Engineer: The target is an HTH merR-type domain-containing protein from Actinomycetes, possibly just one domain of it: MTAGLRPGEVAAAAGVNPQTLRYYERRGLVTEPARTNGGHRLYPPQTVTLLRVIKTAQRLGFTLDEVADLLEAATHRHGRRRHASPGLRARAEAKLGEVEQKIAELCVIRDTLREAVTAGCDDLVACAASPACPLPFEGLAVRPAQATGGCCAGGDTPC

The starting design is a 92-residue minibinder: MRLDEILSLSLSEAREYFAELEELARANGRTDIAEELAEIIRRNDMPVDIYNDLVEYAARHGPREARQLAREARNDEDWEAVFDKFVEALAQ

Predicted starting complex, target first:
């Protein structure tokens, strides 16, 4: 009784809506709690930690299915017919790679926008017609497979 | 996309989905709703919390049909119906 937390207390401590706790219970991520003699749910204090783990994982880019695998709610412990299920380190490394790729892409966007601002690009159509505009209108229209249109007829202007 | 699929996404992916609803509200002149959606998306750090806050908003301030469904809602499917009516109204 006094060792357990009511749904509102758990939710407040974890910074989530009380209905969220009920959702994860139904989803199987949180074990159904004991009940009082009056039928009220009492959660072990560890439930707060579990909710914080779920929150952190989804913020880091994991889906709930991936979280379930990591939390022993899925079959990751069985190790046989689903032994292709990697542990936390491998999943974190994969997610880090995804994040690093996104950062690199955002850095290109940031740098391009900074150049456009510095160049005073104020009219998108006029800017697209200007050789001084850093926005990559032609580059963005070309397939990224390192298109090397080698039409070097008479010069150093490939195409 | 089904609600269960949306709530199972990463936070950033779920925010993108709900941001599309915000954009729909703005495109249809519902700036008051769009601002509330933006705030709900911003203040919550779990996809299910975004959904729960949105449904609570729809139950109080949504279209009449959504509010009526909310008064009678007893299970997850009933609340999903509230959400569906709210989303449907954004397109009008």
């Amino acid at each position: 009784m006094t060792a357990g937390l009511r749904p509102g207390e758990v939710a407040a401590a974890a910074g989530v809506n009380p209905q969220t706790l009920r959702y994860y219970e139904r989803r199987g991520l949180v074990t159904e709690p004991a009940r009082t003699n009056g039928g009220h749910r009492l959660y072990p204090p560890q439930t707060v930690t579990l909710l914080r783990v779920i929150k952190t994982a989804q913020r880091l880019g994991f889906t709930l299915d991936e979280v379930a695998d990591l939390l022993e709610a899925a079959t990751h412990r069985h190790g046989r017919r689903r032994h292709a299920s990697p542990g936390l380190r491998a999943r974190a490394e994969a997610k880090l790679g995804e994040v690093e790729q996104k950062i690199a892409e955002l850095c290109v966007i940031r740098d391009t926008l900074r150049e456009a601002v510095t160049a005073g690009c104020d009219d998108l159509v006029a800017c697209a017609a200007s050789p001084a505009c850093p926005l990559p209108f032609e580059g963005l229209a070309v397939r990224p497979a390192q298109a090397t249109g080698g039409c070097c007829a008479g010069g150093d202007t490939p195409c | 996309m089904r609600l269960d699929e949306i709530l199972s996404l990463s936070l950033s992916e779920a925010r993108e989905y709900f941001a599309e609803l915000e954009e729909l509200a703005r495109a249809n002149g519902r700036t008051d709703i769009a601002e509330e959606l933006a705030e709900i998306i911003r203040r919550n750090d779990m996809p299910v919390d975004i959904y729960n806050d949105l449904v609570e908003y729809a139950a109080r301030h949504g279209p009449r049909e959504a509010r009526q469904l909310a008064r009678e809602a007893r299970n997850d499917e009933d609340w999903e119906a509230v959400f569906d009516k709210f989303v449907e109204a954004l397109a009008q």

How does it sit?

Analyst: The structures and binding changes here are all computed, and none is an experimental observation. Binder helix 4 lies across target T20, Y23 and Y24, with its D49 hydrogen-bonding to T20 and the backbone of N17. Binder residues 8 to 11 make backbone hydrogen bonds with target L64 and Q58. Binder D45 and D76 form salt bridges with target K55 and R26, respectively.

Engineer: What does M46A do? This loop methionine rests against target V16, T20, Y24, I54 and K55.

Analyst: It ranks higher and becomes the incumbent, the design that further mutations build on. Alanine only grazes target Y24, K55 and Q58. Lost contacts don't explain a gain, though the long methionine may have been crowding this spot.

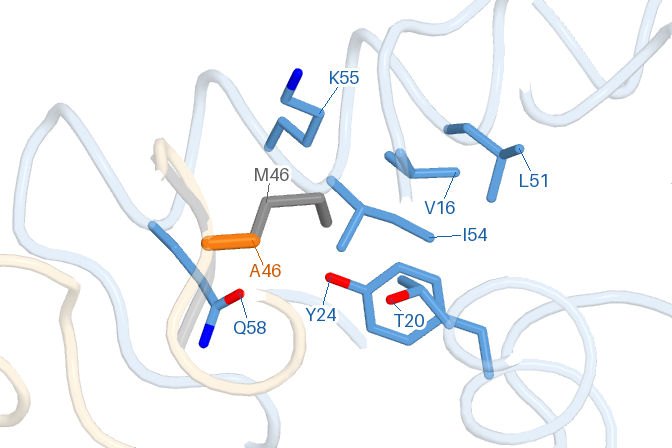
M46A near target V16, T20, Y24, I54 and K55, with the old side chain gray, the new one orange and target residues blue. The close-ups each come from a single predicted structure, whose polar contacts are dashed; a bond that most other predictions lack is treated as absent in the text.

Engineer: And S8F+S10V? S8 hydrogen-bonds to target R27 and, backbone to backbone, to L64. S10 touches target G61.

Analyst: The pair ranks far lower and is dropped. The model finds no reliable placement for the binder. Replacing small polar residues with bulkier, greasy ones may disrupt this edge, but neither mutation can be singled out.

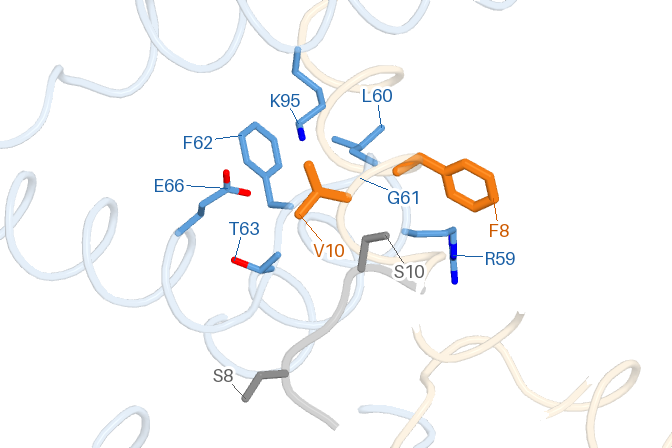
S8F+S10V laid onto the earlier design's pose, near target G61, F62 and T63.

Engineer: What about N52F, on helix 4? The asparagine touches target N17 and hydrogen-bonds to T20.

Analyst: This is a better predicted binder and takes over as incumbent. The ring lies against target N17, Q19, T20 and Y23, and binder D76 also reaches Y23. Covering that surface probably outweighs the hydrogen bonds lost here and at binder S8 and L9.

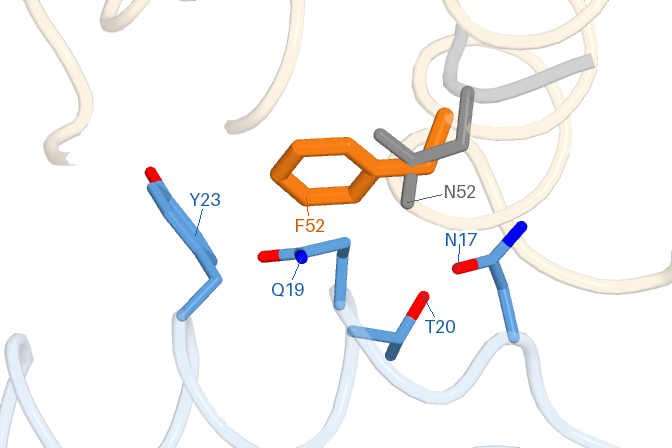
N52F with target N17, Q19, T20 and Y23.

Engineer: Take S8T+V48M. S8 now only brushes target T63 and D65, while V48 nestles against target T20, Y23 and Y24.

Analyst: The ranking is about level, so the incumbent stays. Threonine is as peripheral as serine. Methionine keeps valine's partners and adds a backbone hydrogen bond with T20, and binder L3 and L7 gain contacts, all without clear benefit.

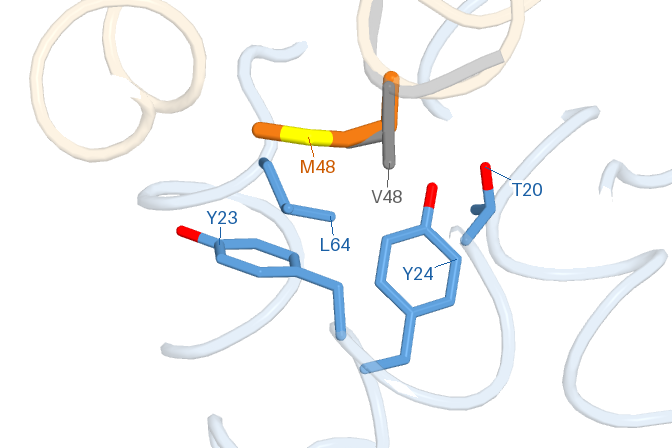
V48M with target T20, Y23, Y24 and L64.

Engineer: How does D76E fare? The aspartate, on helix 6, touches target Y23 and R26 and forms a salt bridge with the latter.

Analyst: Predicted binding hardly moves, and D76 remains. Glutamate preserves the bridge and the Y23 contact, so either acid seems to reach.

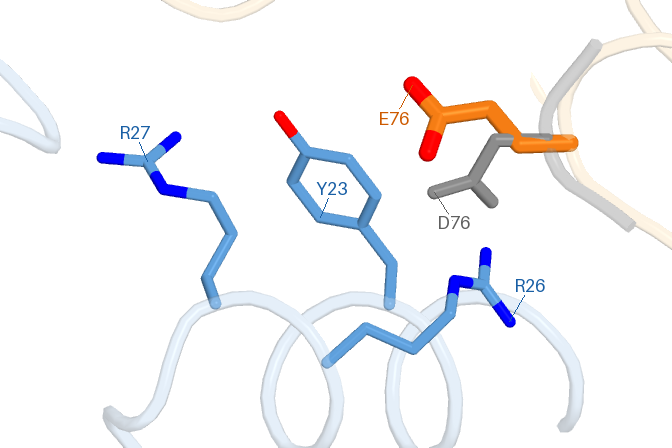
D76E with target Y23, R26 and R27.

Engineer: E56R reverses a charge on helix 4, where the glutamate hydrogen-bonds to target N17. What happens?

Analyst: It comes out about even and isn't kept. Arginine merely skims target N17 and P18, while binder L3 picks up Y23. The original hydrogen bond appears dispensable.

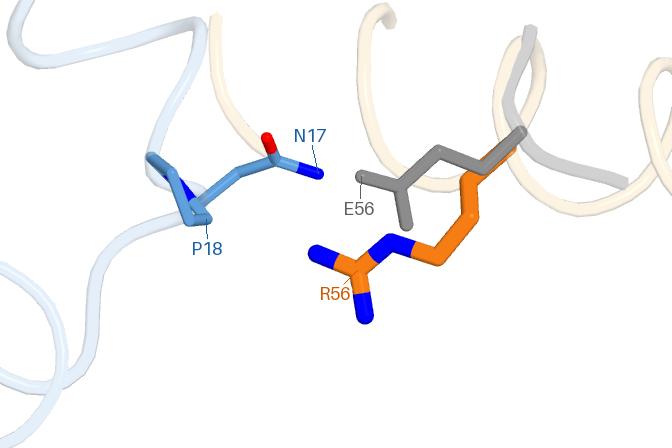
E56R with target N17 and P18.

Engineer: And S10A+V48F? S10 is in faint contact with target G61 and T63, and V48 sits against target T20, Y23 and Y24.

Analyst: That comes out far behind in the prediction, with no trustworthy bound arrangement, and is discarded. A rigid ring may not fit where valine and flexible methionine do, but S10A could also be responsible.

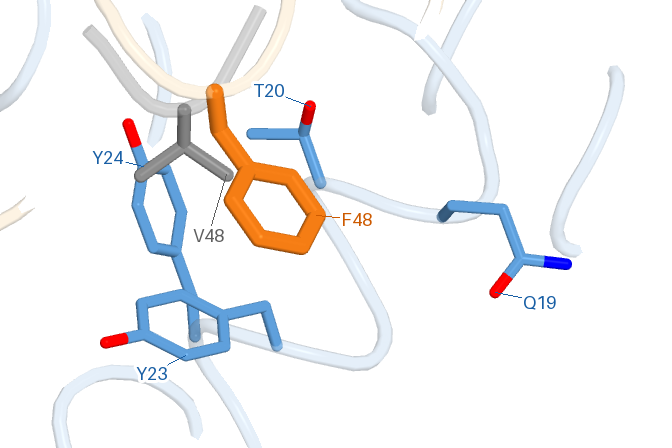
V48F with target Q19, T20, Y23 and Y24.

Engineer: F52Y adds a hydroxyl to the ring covering target N17, Q19, T20 and Y23. Does that matter?

Analyst: The two rank about equally, so phenylalanine stays. Tyrosine covers the same residues and hydrogen-bonds to target R26. Binder S8 and L9 recover their hydrogen bonds, while binder D76 loses Y23. The shared ring is probably what counts.

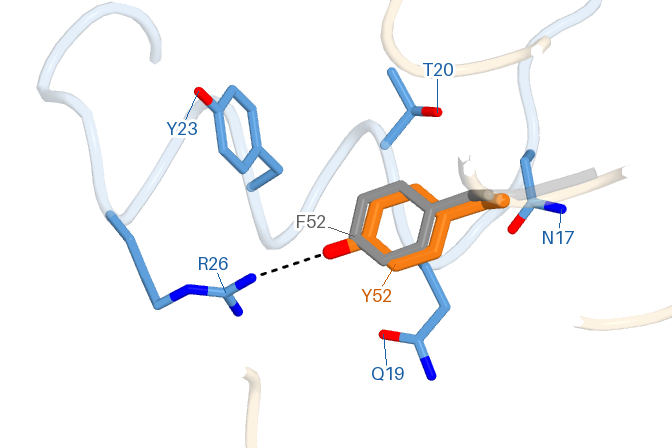
F52Y with target N17, Q19, T20, Y23 and R26.

Engineer: What about S10H, replacing the loop serine that grazes target G61 and T63?

Analyst: It is essentially a tie, and the incumbent stands. Histidine hydrogen-bonds to the G61 backbone and leans on T63. Evidently a larger residue can fit here, at least a polar one.

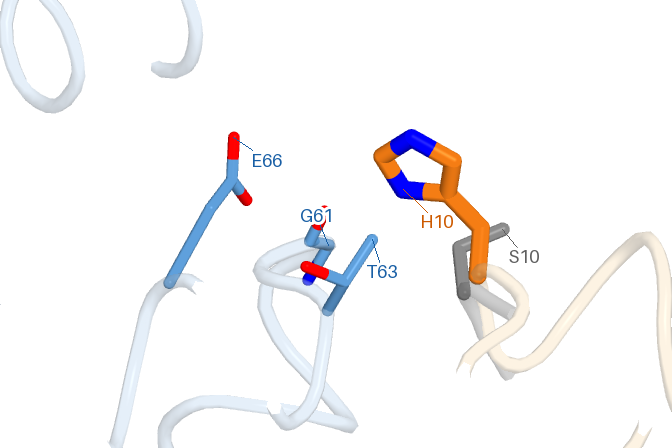
S10H with target G61, T63 and E66.

Engineer: D4N removes a charge from helix 1, at a residue with no lasting target contact. What is the effect?

Analyst: The ranking is effectively unchanged, so it isn't adopted. Asparagine doesn't engage the target either, which would explain the indifference.

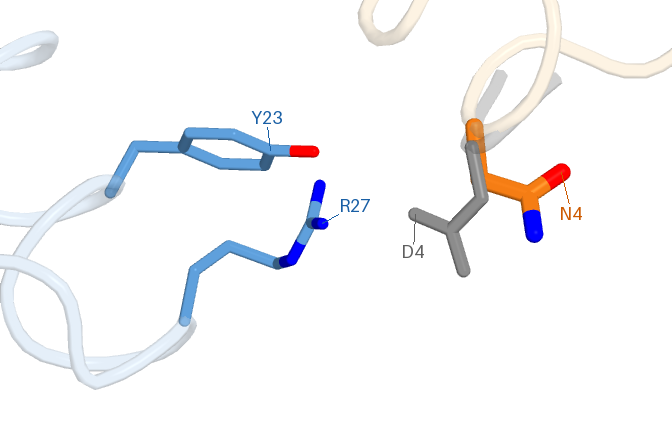
D4N with target Y23 and R27.

Engineer: And D4E, lengthening that same unengaged aspartate?

Analyst: It ranks alongside the incumbent, which stays. Glutamate just brushes target Y23, and binder D76 loses its contact there. Position 4 seems too peripheral to matter much.

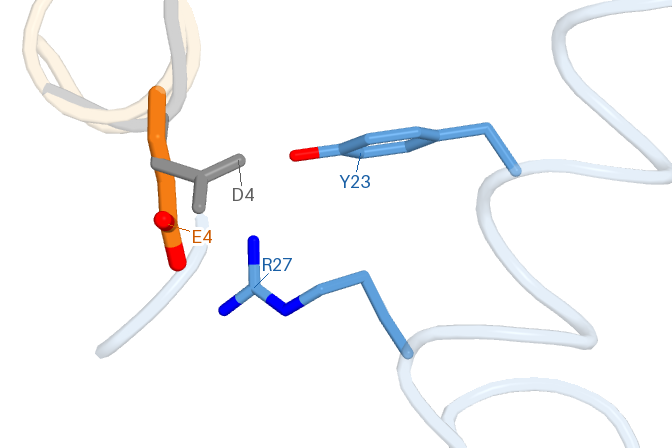
D4E with target Y23 and R27.

Engineer: Consider S8D+D49E. S8 skims target T63 and D65. D49, on helix 4, touches target V16 and T20 and hydrogen-bonds to T20 and the N17 backbone.

Analyst: This is a poorer predicted binder and is set aside. D8 gains a salt bridge to target R27 and a backbone bond with L64, but sits near the like-charged D65. E49 keeps aspartate's contacts, while binder D53 loses its bond to N17 and D76 loses Y23. Either charge repulsion or the longer side chain at 49 could be the cost.

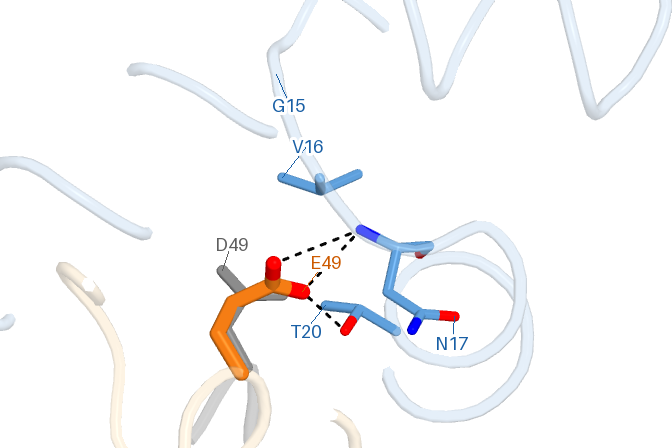
D49E with target G15, V16, N17 and T20.

Engineer: What about S8D+E56Q? Again S8 lightly touches target T63 and D65, and E56 hydrogen-bonds to target N17.

Analyst: It is predicted to bind about as tightly as the incumbent, and isn't kept. D8 again bridges to R27 and lies near D65, bonding to the L64 and D65 backbone. Q56 switches to target Q19. With S8D tolerated here, D49E becomes the likelier cause of the previous step's loss.

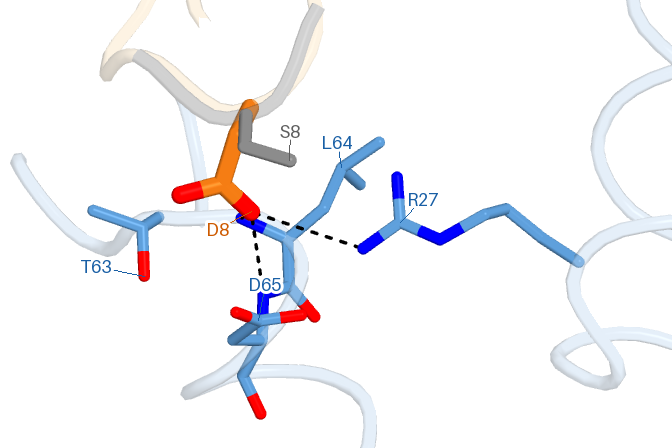
S8D with target R27, T63, L64 and D65.

Engineer: How about L7Q+D53N? L7, on helix 1, rests on target Y23. D53, on helix 4, hydrogen-bonds to target N17.

Analyst: The pair comes out ahead in the prediction, and both mutations enter the incumbent. Q7 hydrogen-bonds to target Y23, R27 and D65, touches L64, and pairs backbones with L64 and D65. N53 keeps the N17 bond without the charge. Binder L3 gains Y23 and S8 bonds to D65, while V48 loses T20. The new polar network could help, as could removing the charge, and this step can't separate them.

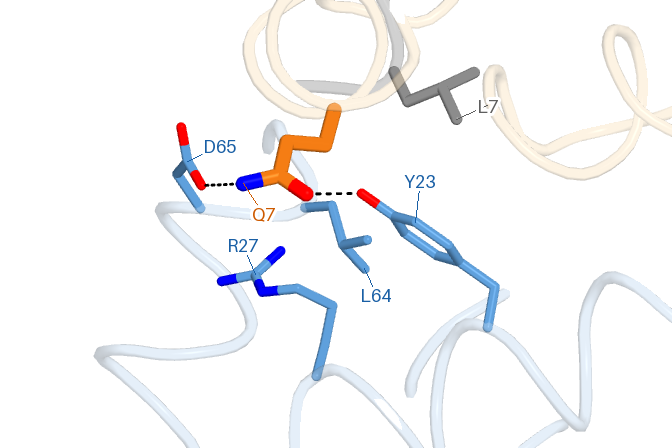
L7Q with target Y23, R27, L64 and D65.

Engineer: Then Q7L+S8D? That replaces the glutamine bonded to target Y23, R27, L64 and D65, and the serine bonded to D65.

Analyst: There is little difference in rank, and the incumbent holds. Leucine retains only Y23, while D8 bonds to the L64 and D65 backbone despite the nearby negative charge. Binder V48 regains T20, but L3 and D76 lose Y23, and W79 loses Q19. Either D8 compensates or glutamine's network matters less than it appears to.

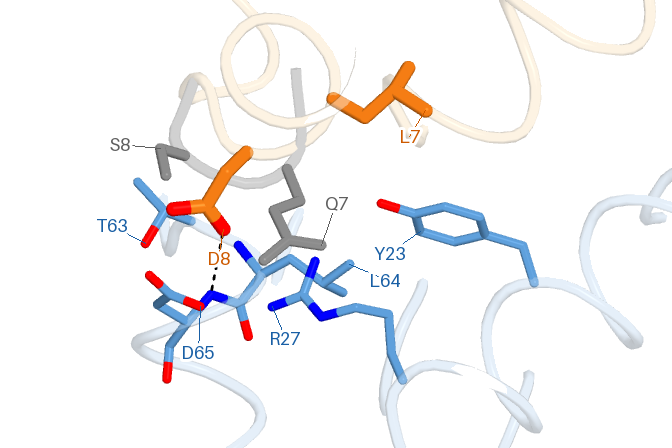
Q7L+S8D with target Y23, R27, T63, L64 and D65.

Engineer: What does Q7I do alone, given glutamine's side-chain bonds to target Y23, R27 and D65?

Analyst: It finishes about level, so Q7 remains. Isoleucine lies against Y23, L64 and D65 and keeps the backbone pairing, and binder L11 touches target R59. Glutamine's side-chain bonds therefore look replaceable. D53N may have contributed to the earlier gain, though it isn't isolated.

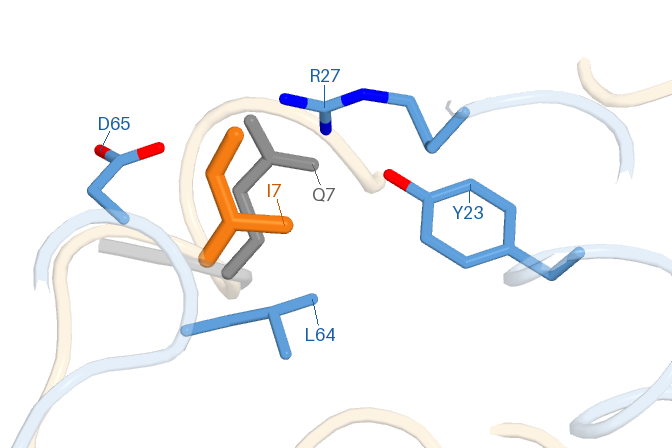
Q7I with target Y23, R27, L64 and D65.

Engineer: And S8D by itself, where serine hydrogen-bonds to target D65?

Analyst: The prediction is much the same, and serine stays. Aspartate gives up that bond and puts its charge near D65. Binder Q7 loses its backbone bond to D65, and V48 loses Y24. The target's charge seems to exact little penalty here.

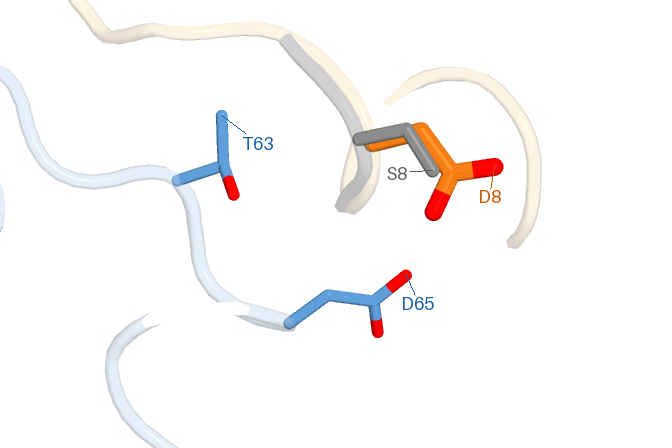
S8D with target T63 and D65.

Engineer: What about D49T? The aspartate contacts target V16 and T20, with hydrogen bonds to T20 and the N17 backbone.

Analyst: It is predicted to bind far more weakly and is rejected. Threonine still touches V16 and bonds to T20, and binder V48 regains T20, but the N17 backbone bond is gone. Aspartate probably suits the start of this target helix, where exposed backbone NH groups welcome a carboxylate. Glutamate kept that bond in a pair that ranked lower, so length may matter too.

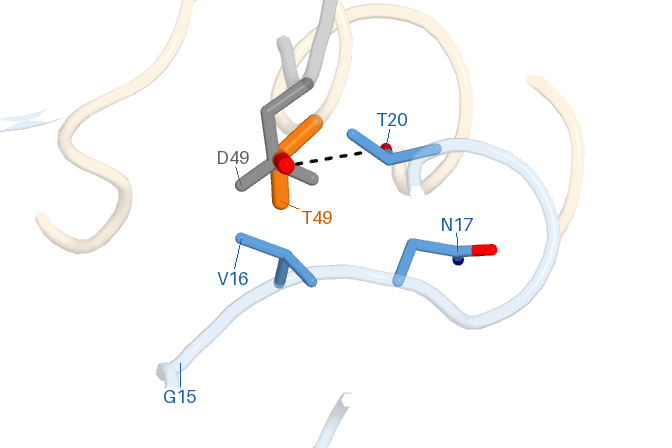
D49T with target G15, V16, N17 and T20.

Engineer: Which design is best overall?

Analyst: The one carrying L7Q+M46A+N52F+D53N, which ranks far higher than the start and has a confidently predicted interface: MRLDEIQSLSLSEAREYFAELEELARANGRTDIAEELAEIIRRNDAPVDIYFNLVEYAARHGPREARQLAREARNDEDWEAVFDKFVEALAQ

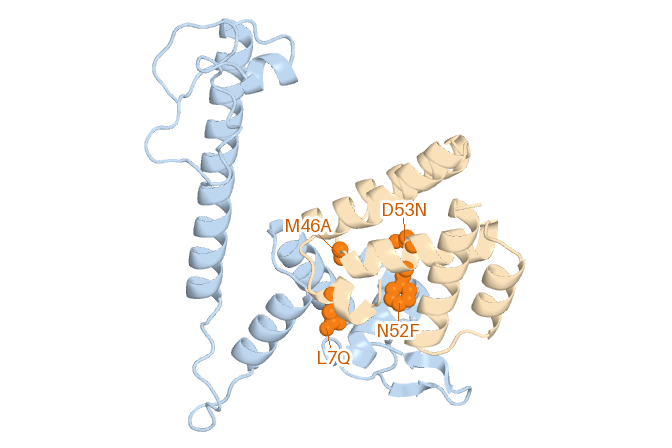
The whole final complex, with the target pale blue, the binder pale orange and side chains that differ from the start as orange spheres.

Engineer: What does this target want from a binder?

Analyst: The predictions favor an interface centered on binder helix 4, against target N17, Q19, T20, Y23 and Y24. They favor aspartate at 49 to meet the N17 backbone, phenylalanine or tyrosine at 52, and valine or methionine at 48. In the preceding loop, alanine beats methionine at 46.

Around that core, the best design has asparagine at 53 bonding to target N17, an acid at 76 for target R26, and the unvaried D45 bridging to target R59. Position 7 accepts glutamine or isoleucine, both pairing with the target backbone at L64 and D65. Positions 4 and 56 seem permissive.

The clearest thing to avoid is threonine at 49, and glutamate there is suspect. The predictions also disfavor S8F+S10V and S10A+V48F, though only as pairs. Extra hydrogen bonds at the edges often leave the ranking where it is.